# Side-chain swaps in a nanobody against a bacterial cytoplasmic protein

The target is a bacterial cytoplasmic protein, or possibly one domain of it. Its site joins the N-terminus to a helical stretch near the C-terminus.

Target sequence: MFEKEDLLKLARMPMPFGKYSGRVLIDLPEEYLLWFARKGFPEGELGRLLQLALEIHIHGLTEIIKPLKRHE

Starting nanobody: EVQLVESGGGLVQPGGSLRLSCAASGRISSFFLNGWFRQAPGKGRELVASIDSDEDREYYPDSVEGRFTISRDNAKRMVYLQMNSLRAEDTAVYYCAALVDVTDDRLQLYWGQGTQVTVSS

A model of the two together, with the target as the first chain:
Amino acid sequence: MFEKEDLLKLARMPMPFGKYSGRVLIDLPEEYLLWFARKGFPEGELGRLLQLALEIHIHGLTEIIKPLKRHE
Amino acid sequence: EVQLVESGGGLVQPGGSLRLSCAASGRISSFFLNGWFRQAPGKGRELVASIDSDEDREYYPDSVEGRFTISRDNAKRMVYLQMNSLRAEDTAVYYCAALVDVTDDRLQLYWGQGTQVTVSS
């Protein structure tokens, strides 16, 4: 079960800081997301979305999110 | 209980064509996203086509673009994959998948059981 808004955010929202600042959350490397799992995710919405991104990566589901990216 | 059932797989010669069907049954309010995936033995599952509910936008990876076409008939709750110019590397089990609206805010992912496509002379 997925929150629809969360999937859209994963496909469209840029990382606001760090090594991959500006990269869409679903495109963050799995190793980077695992680093957050070890050290602790940020508080609030970003941390929740990063946890979701990691779960999607681990289950091999990233490809269902990519079609939700904006096309202009 | 939502179920997805693929059909239309089989043996085909290189350069041939095949049309896969995916029948959806059960309580379905609406489809958010439909897709086709494939998996060859010992390999990961790969998306080969998707169609969304936003203006029926289609997506294809480079490996199949121009050869595969996804389509959907919402009235019949059917999703299709037309595969043309088939190659040996297209040999795989093909799965249909759907993100289904279960509430206004929530989606559920469903998978079919798969249908075998074999491209061989």

Numbering is sequential along each chain, not by an antibody scheme. All structures and effects on binding described here come from computation, not laboratory measurement.

Initially, the nanobody's CDR3 runs along target Met1 to Lys4, forming backbone hydrogen bonds and salt bridges. CDR1, CDR2 and the framework cover the target's helical face around Ile64, Pro67 and Leu68. Every swap is in the nanobody, and each variant is compared with the baseline, the best design so far.

## S50R, Y59R, V102Y and D105P

Together these swaps have a strongly negative predicted effect, and no reliable complex emerges. In the baseline, Ser50 and Tyr59 of CDR2 rest on target Pro67, while CDR3's Val102 touches target Met1 and Asp105 bonds to the backbone of target Lys4. Proline lacks an amide hydrogen and may disturb that pairing, but no swap can be singled out.

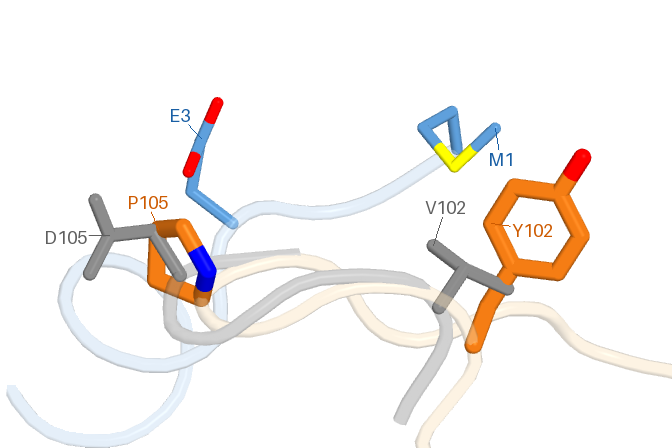
D105P and V102Y near target Met1 and Glu3, with old side chains gray, new ones orange and target residues blue. Only one of the repeated predictions is pictured each time, with dashes for its possible hydrogen bonds; the text goes by what most predictions agree on, which may be fewer bonds.

## S50W, R106K, L107M and Q108M

The predicted effect is negative, and the binding mode is uncertain. The replaced CDR3 residues hold the target's N-terminus: Arg106 pairs with Glu3, Leu107 bonds to the Phe2 backbone and Gln108 to that of Met1. Methionine cannot reproduce glutamine's polar bond, and tryptophan may crowd target Pro67.

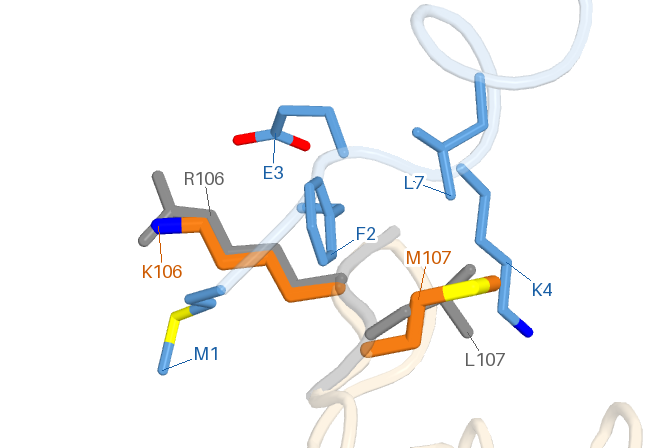
L107M and R106K beside target Met1 to Lys4 and Leu7.

## L33F, S50V, D52M and R106F

This combination is predicted to be neutral. In CDR1, residue 33 moves from target Pro67 to Ile64. Val50 stays on target Pro67, and Met52 reaches target Leu68. Phe106 still lies against target Glu3 but gives up the salt bridge, so that charge pair seems dispensable, unless new packing compensates.

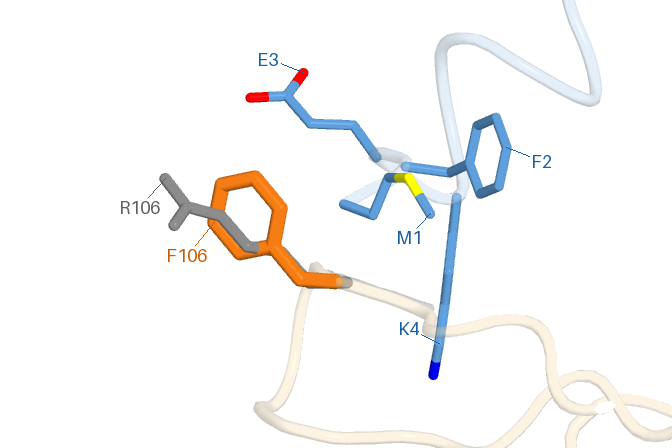
R106F beside target Met1 to Lys4.

## Y59W

Alone, Y59W leaves predicted binding essentially unchanged. The larger CDR2 ring trades target Pro67 for Arg70, apparently an even exchange.

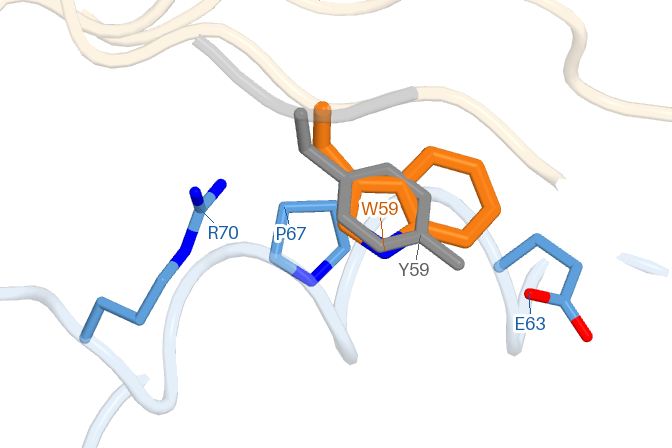
Y59W with target Glu63, Pro67 and Arg70.

## D104W, D105N, R106Y and L107W

Rewriting this CDR3 stretch has a large negative predicted effect. Asp104 only grazes target Lys4 in the baseline, but the following residues pair with the target's N-terminal backbone and Glu3. Several bulky rings may distort the loop, though the variant yields no trustworthy structure to check.

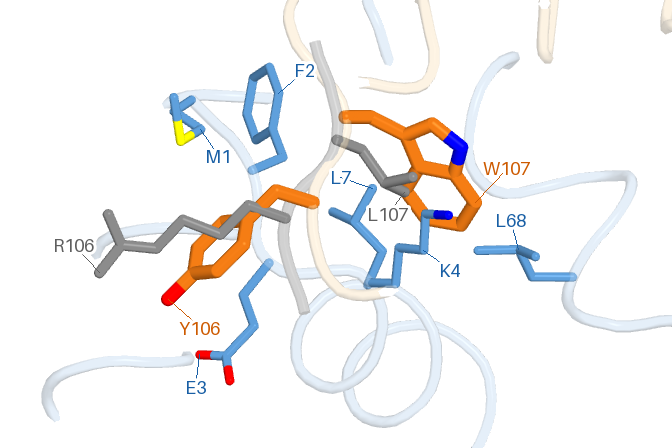
L107W and R106Y near target Met1 to Lys4, Leu7 and Leu68.

## F32I, S50E, R57T and L99N

The prediction is sharply negative, with no settled pose. CDR1's Phe32 had covered target Lys4 and Leu68, CDR3's Leu99 had met target Ile64, and CDR2's Arg57 had brushed target His71. Placing polar asparagine and charged glutamate against a hydrophobic face is a plausible cost.

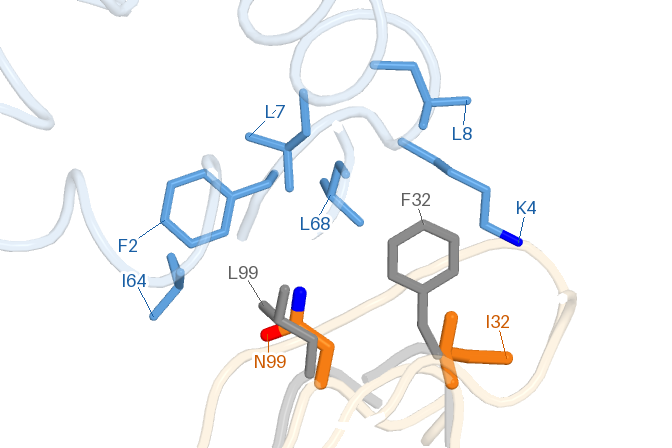
L99N and F32I, laid onto the earlier design's pose, near target Lys4, Leu7, Ile64 and Leu68.

## S50H, V102I, D105V and L109V

Here the predicted effect is strongly negative, and the nanobody cannot be placed reliably. CDR3's Leu109 spans target Leu61 and Ile64, which the shorter valine may not reach. The accompanying swaps beside target Pro67, Met1 and Lys4 could equally contribute.

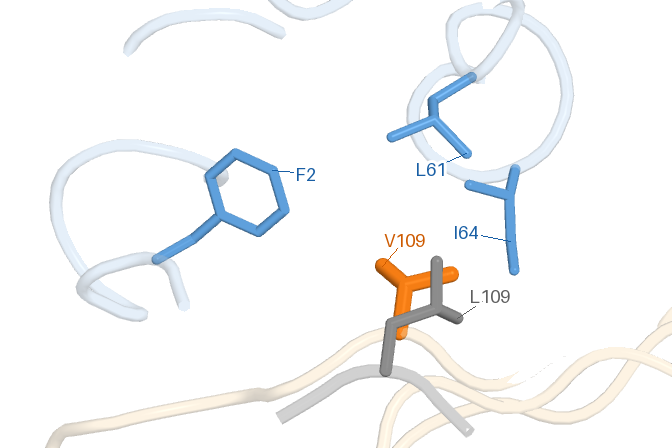
L109V with target Phe2, Leu61 and Ile64.

## F32A, Y59R, L107A and L109V

These swaps yield a negative predicted effect and an unresolved interface. Trimming Phe32, Leu107 and Leu109 removes nonpolar surface that lay against target Lys4, Leu61, Ile64 and Leu68, while arginine replaces the ring on target Pro67. Lost packing is a likely explanation.

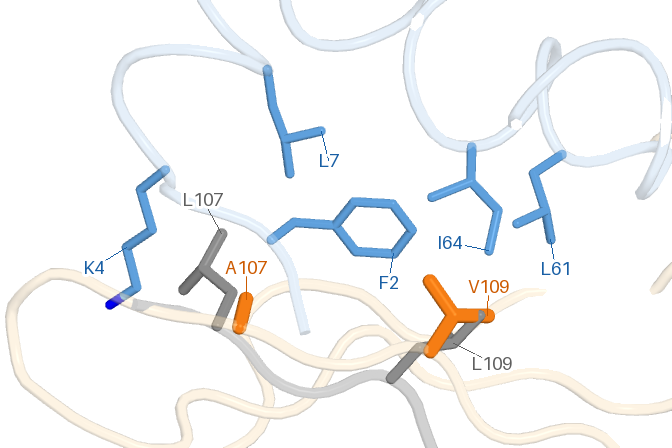
L107A and L109V near target Phe2, Lys4, Leu7, Leu61 and Ile64.

## L107F

On its own, L107F is negative in the prediction. The CDR3 phenylalanine keeps the backbone bond to target Phe2 and the contact with Lys4, and also reaches Leu7. Neighbouring residues gain contacts too, although the nanobody's Phe32 leaves target Lys4. The contacts do not clearly explain the decline.

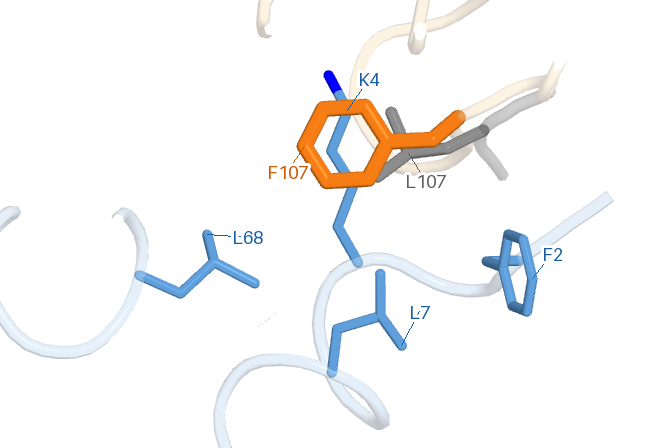
L107F with target Phe2, Lys4, Leu7 and Leu68.

## L99F

The predicted effect of L99F is strongly positive, and this variant becomes the baseline. Leucine at this CDR3 position meets only target Ile64, whereas phenylalanine also reaches target Phe2 and Leu7. The ring appears to fill a hydrophobic hollow where the two parts of the site meet. CDR1 engages more widely as well, with Phe32 gaining target Leu8 and Leu33 gaining target Ile65 and Leu68.

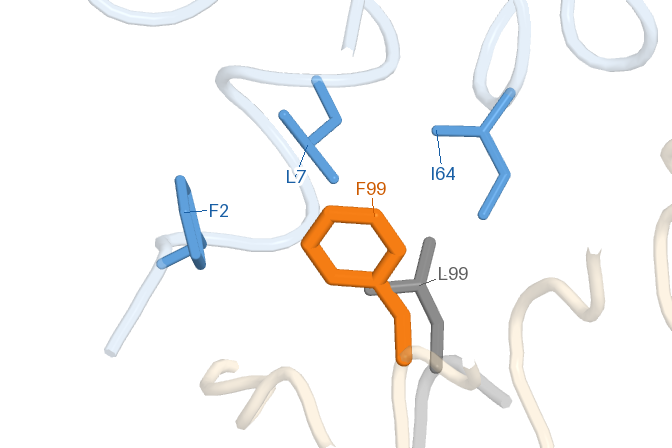
L99F with target Phe2, Leu7 and Ile64.

## F99Y

Adding a hydroxyl through F99Y has a severely negative predicted effect, leaving no dependable pose. Phe99 sits among target Phe2, Leu7 and Ile64, whose side chains offer no hydrogen-bond partner. The hydroxyl probably either clashes or is buried unsatisfied.

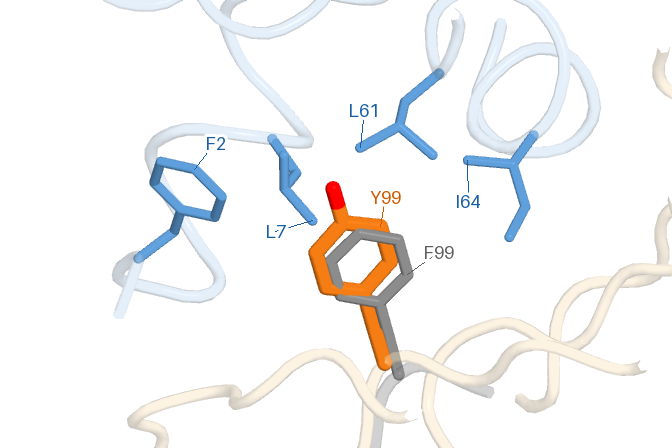
F99Y with target Phe2, Leu7, Leu61 and Ile64.

## I51F

For I51F, the predicted effect is large and negative. CDR2's Ile51 only skims target Pro67, and phenylalanine makes no lasting contact. Elsewhere, Phe32, Leu33 and Leu47 lose target Leu8, Ile65 and Ile64 respectively, while new contacts include a salt bridge from Asp54 to target Lys4. The damage seems indirect, perhaps arising from altered packing within the nanobody.

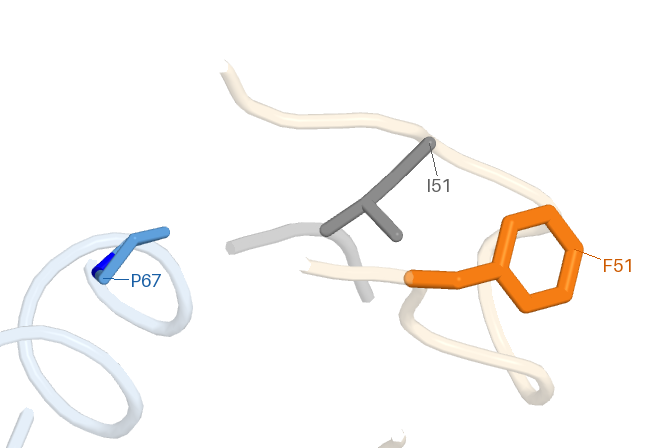
I51F near target Pro67.

## F32L, L33Y, D52N and V102A

This set is strongly negative for predicted binding and gives no credible complex. In the baseline, Phe32 and Leu33 together cover target Lys4, Leu8, Ile65, Pro67 and Leu68. Reshaping both may spoil that fit, although the swaps beside target Pro67 and Met1 cannot be excluded.

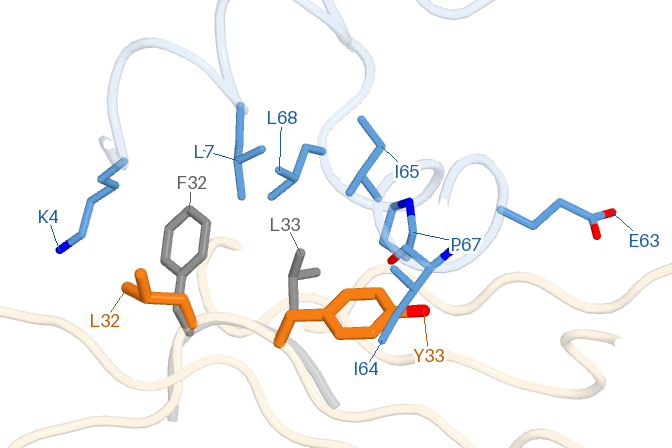
L33Y and F32L, laid onto the earlier design's pose, near target Lys4, Leu7, Ile64, Ile65, Pro67 and Leu68.

## D52T

A negative predicted effect follows from D52T. Threonine, like aspartate, touches target Pro67, but nearby Ser50 loses both that proline and its hydrogen bond to the target's Glu63 backbone. Leu107 also leaves target Leu7. The branched side chain may shift how CDR2 sits.

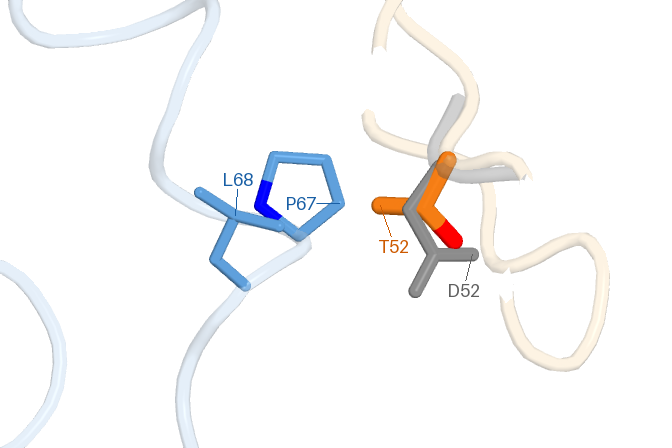
D52T with target Pro67 and Leu68.

## D101E

Lengthening this CDR3 acid is neutral in the prediction, so the baseline stands. Glutamate preserves the salt bridge to target Lys4 and adds some packing against it. The flexible lysine apparently accommodates either length.

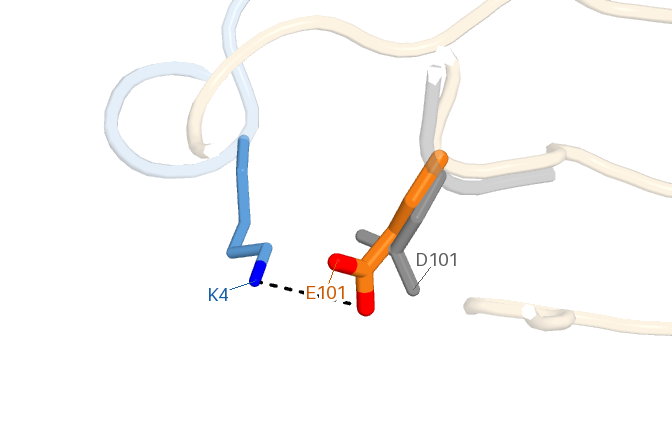
D101E with target Lys4.

## F99K

With F99K, the predicted effect is heavily negative and no convincing pose remains. Lysine removes the ring from target Phe2, Leu7 and Ile64 and would bring a charge among them. As with tyrosine, a polar group seems poorly suited here.

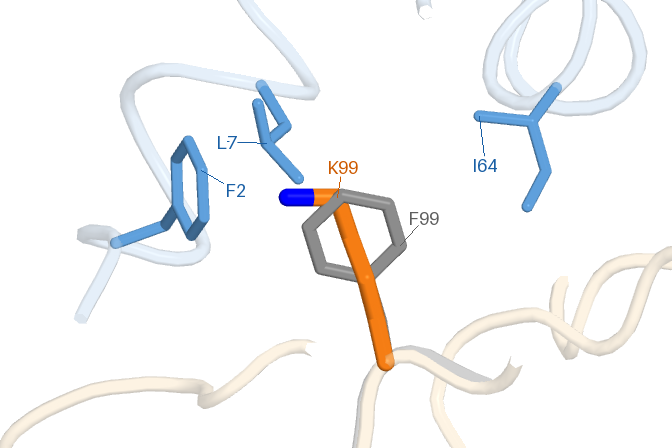
F99K, laid onto the earlier design's pose, near target Phe2, Leu7 and Ile64.

## S50T, A97I, F99W and D105T

Jointly, these swaps have a large negative predicted effect. Trp99 retains target Phe2, Leu7 and Ile64, neighbouring Ile97 presses on target Ile64, and Thr105 keeps the backbone bond to target Lys4. However, Thr50 loses serine's hydrogen bonds to the target's Glu63 and Ile64 backbone, and CDR1 lets go of target Leu8, Ile65 and Leu68 at the points gained with Phe99. Added central bulk may lever the surrounding contacts apart.

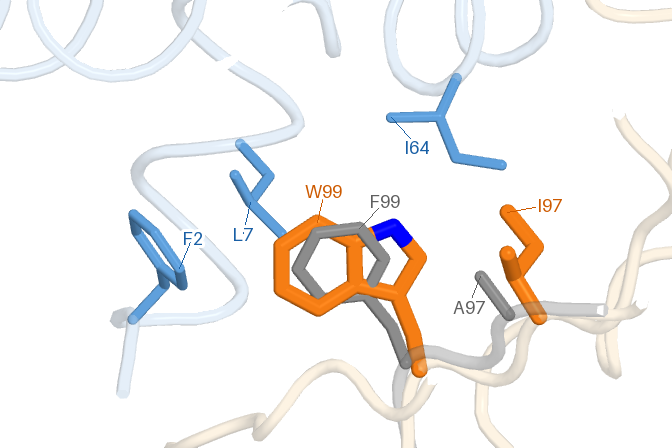
F99W and A97I with target Phe2, Leu7 and Ile64.

## R57N, E58T, D101E and D105G

The predicted effect is positive, making this variant the baseline. In CDR2, Asn57 stays on target Pro67 but drops arginine's hydrogen bonds to target Lys69 and His71, while Thr58 just grazes the proline. Glu101 keeps the salt bridge to target Lys4, Gly105 keeps the backbone bond to it, and Leu107 now lies against target Phe2. Since D101E alone is neutral, the gain probably involves the other swaps. Glycine may relax the loop, but no variant isolates it.

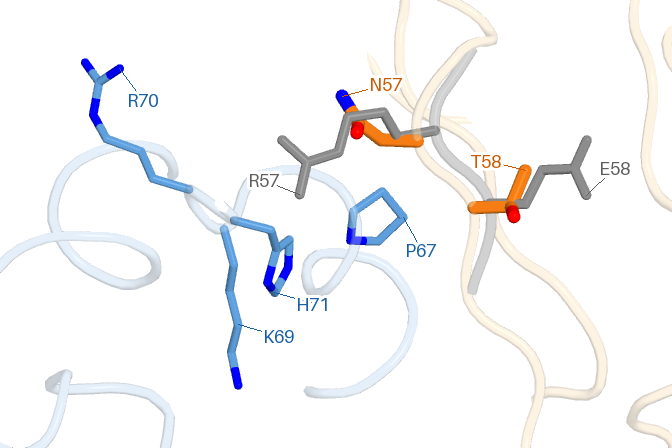
R57N and E58T near target Pro67, Lys69, Arg70 and His71.

## The resulting design

The best design overall carries L99F together with R57N, E58T, D101E and D105G. Its predicted binding is far better than that of the starting nanobody, and its interface is modelled with confidence.

Final sequence: EVQLVESGGGLVQPGGSLRLSCAASGRISSFFLNGWFRQAPGKGRELVASIDSDEDNTYYPDSVEGRFTISRDNAKRMVYLQMNSLRAEDTAVYYCAAFVEVTDGRLQLYWGQGTQVTVSS

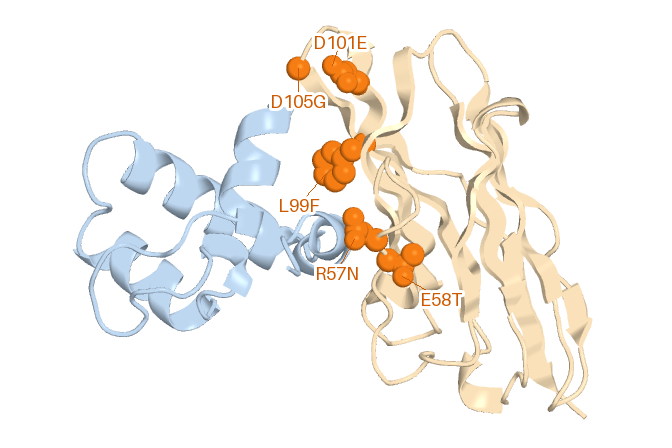
The final complex, with the target pale blue, the nanobody pale orange and side chains that differ from the start as orange spheres.

## What the target wants

The predictions favor phenylalanine at nanobody position 99, set among target Phe2, Leu7 and Ile64. Leucine appears to underfill this space, tyrosine and lysine fare very poorly, and tryptophan, tried only with other swaps, shows no advantage.

Around this centre, the favored design keeps nonpolar side chains: Phe32 and Leu33 over target Leu8, Ile65 and Leu68, framework Phe37 and Leu47 on target Ile64, and Leu109 and Trp111 on target Leu61. Along the target's N-terminus, it pairs the backbones of residues 105 and 107 with Lys4 and Phe2. Leucine is preferred to phenylalanine at 107, and either acid at 101 serves target Lys4.

Beside target Pro67, the predictions favor retaining Ser50, which hydrogen-bonds to the target's backbone, along with Ile51 and Asp52. Position 59 accepts tyrosine or tryptophan. They argue against polar groups in the central hollow, extra bulk at 51, and trimming several hydrophobic contacts at once.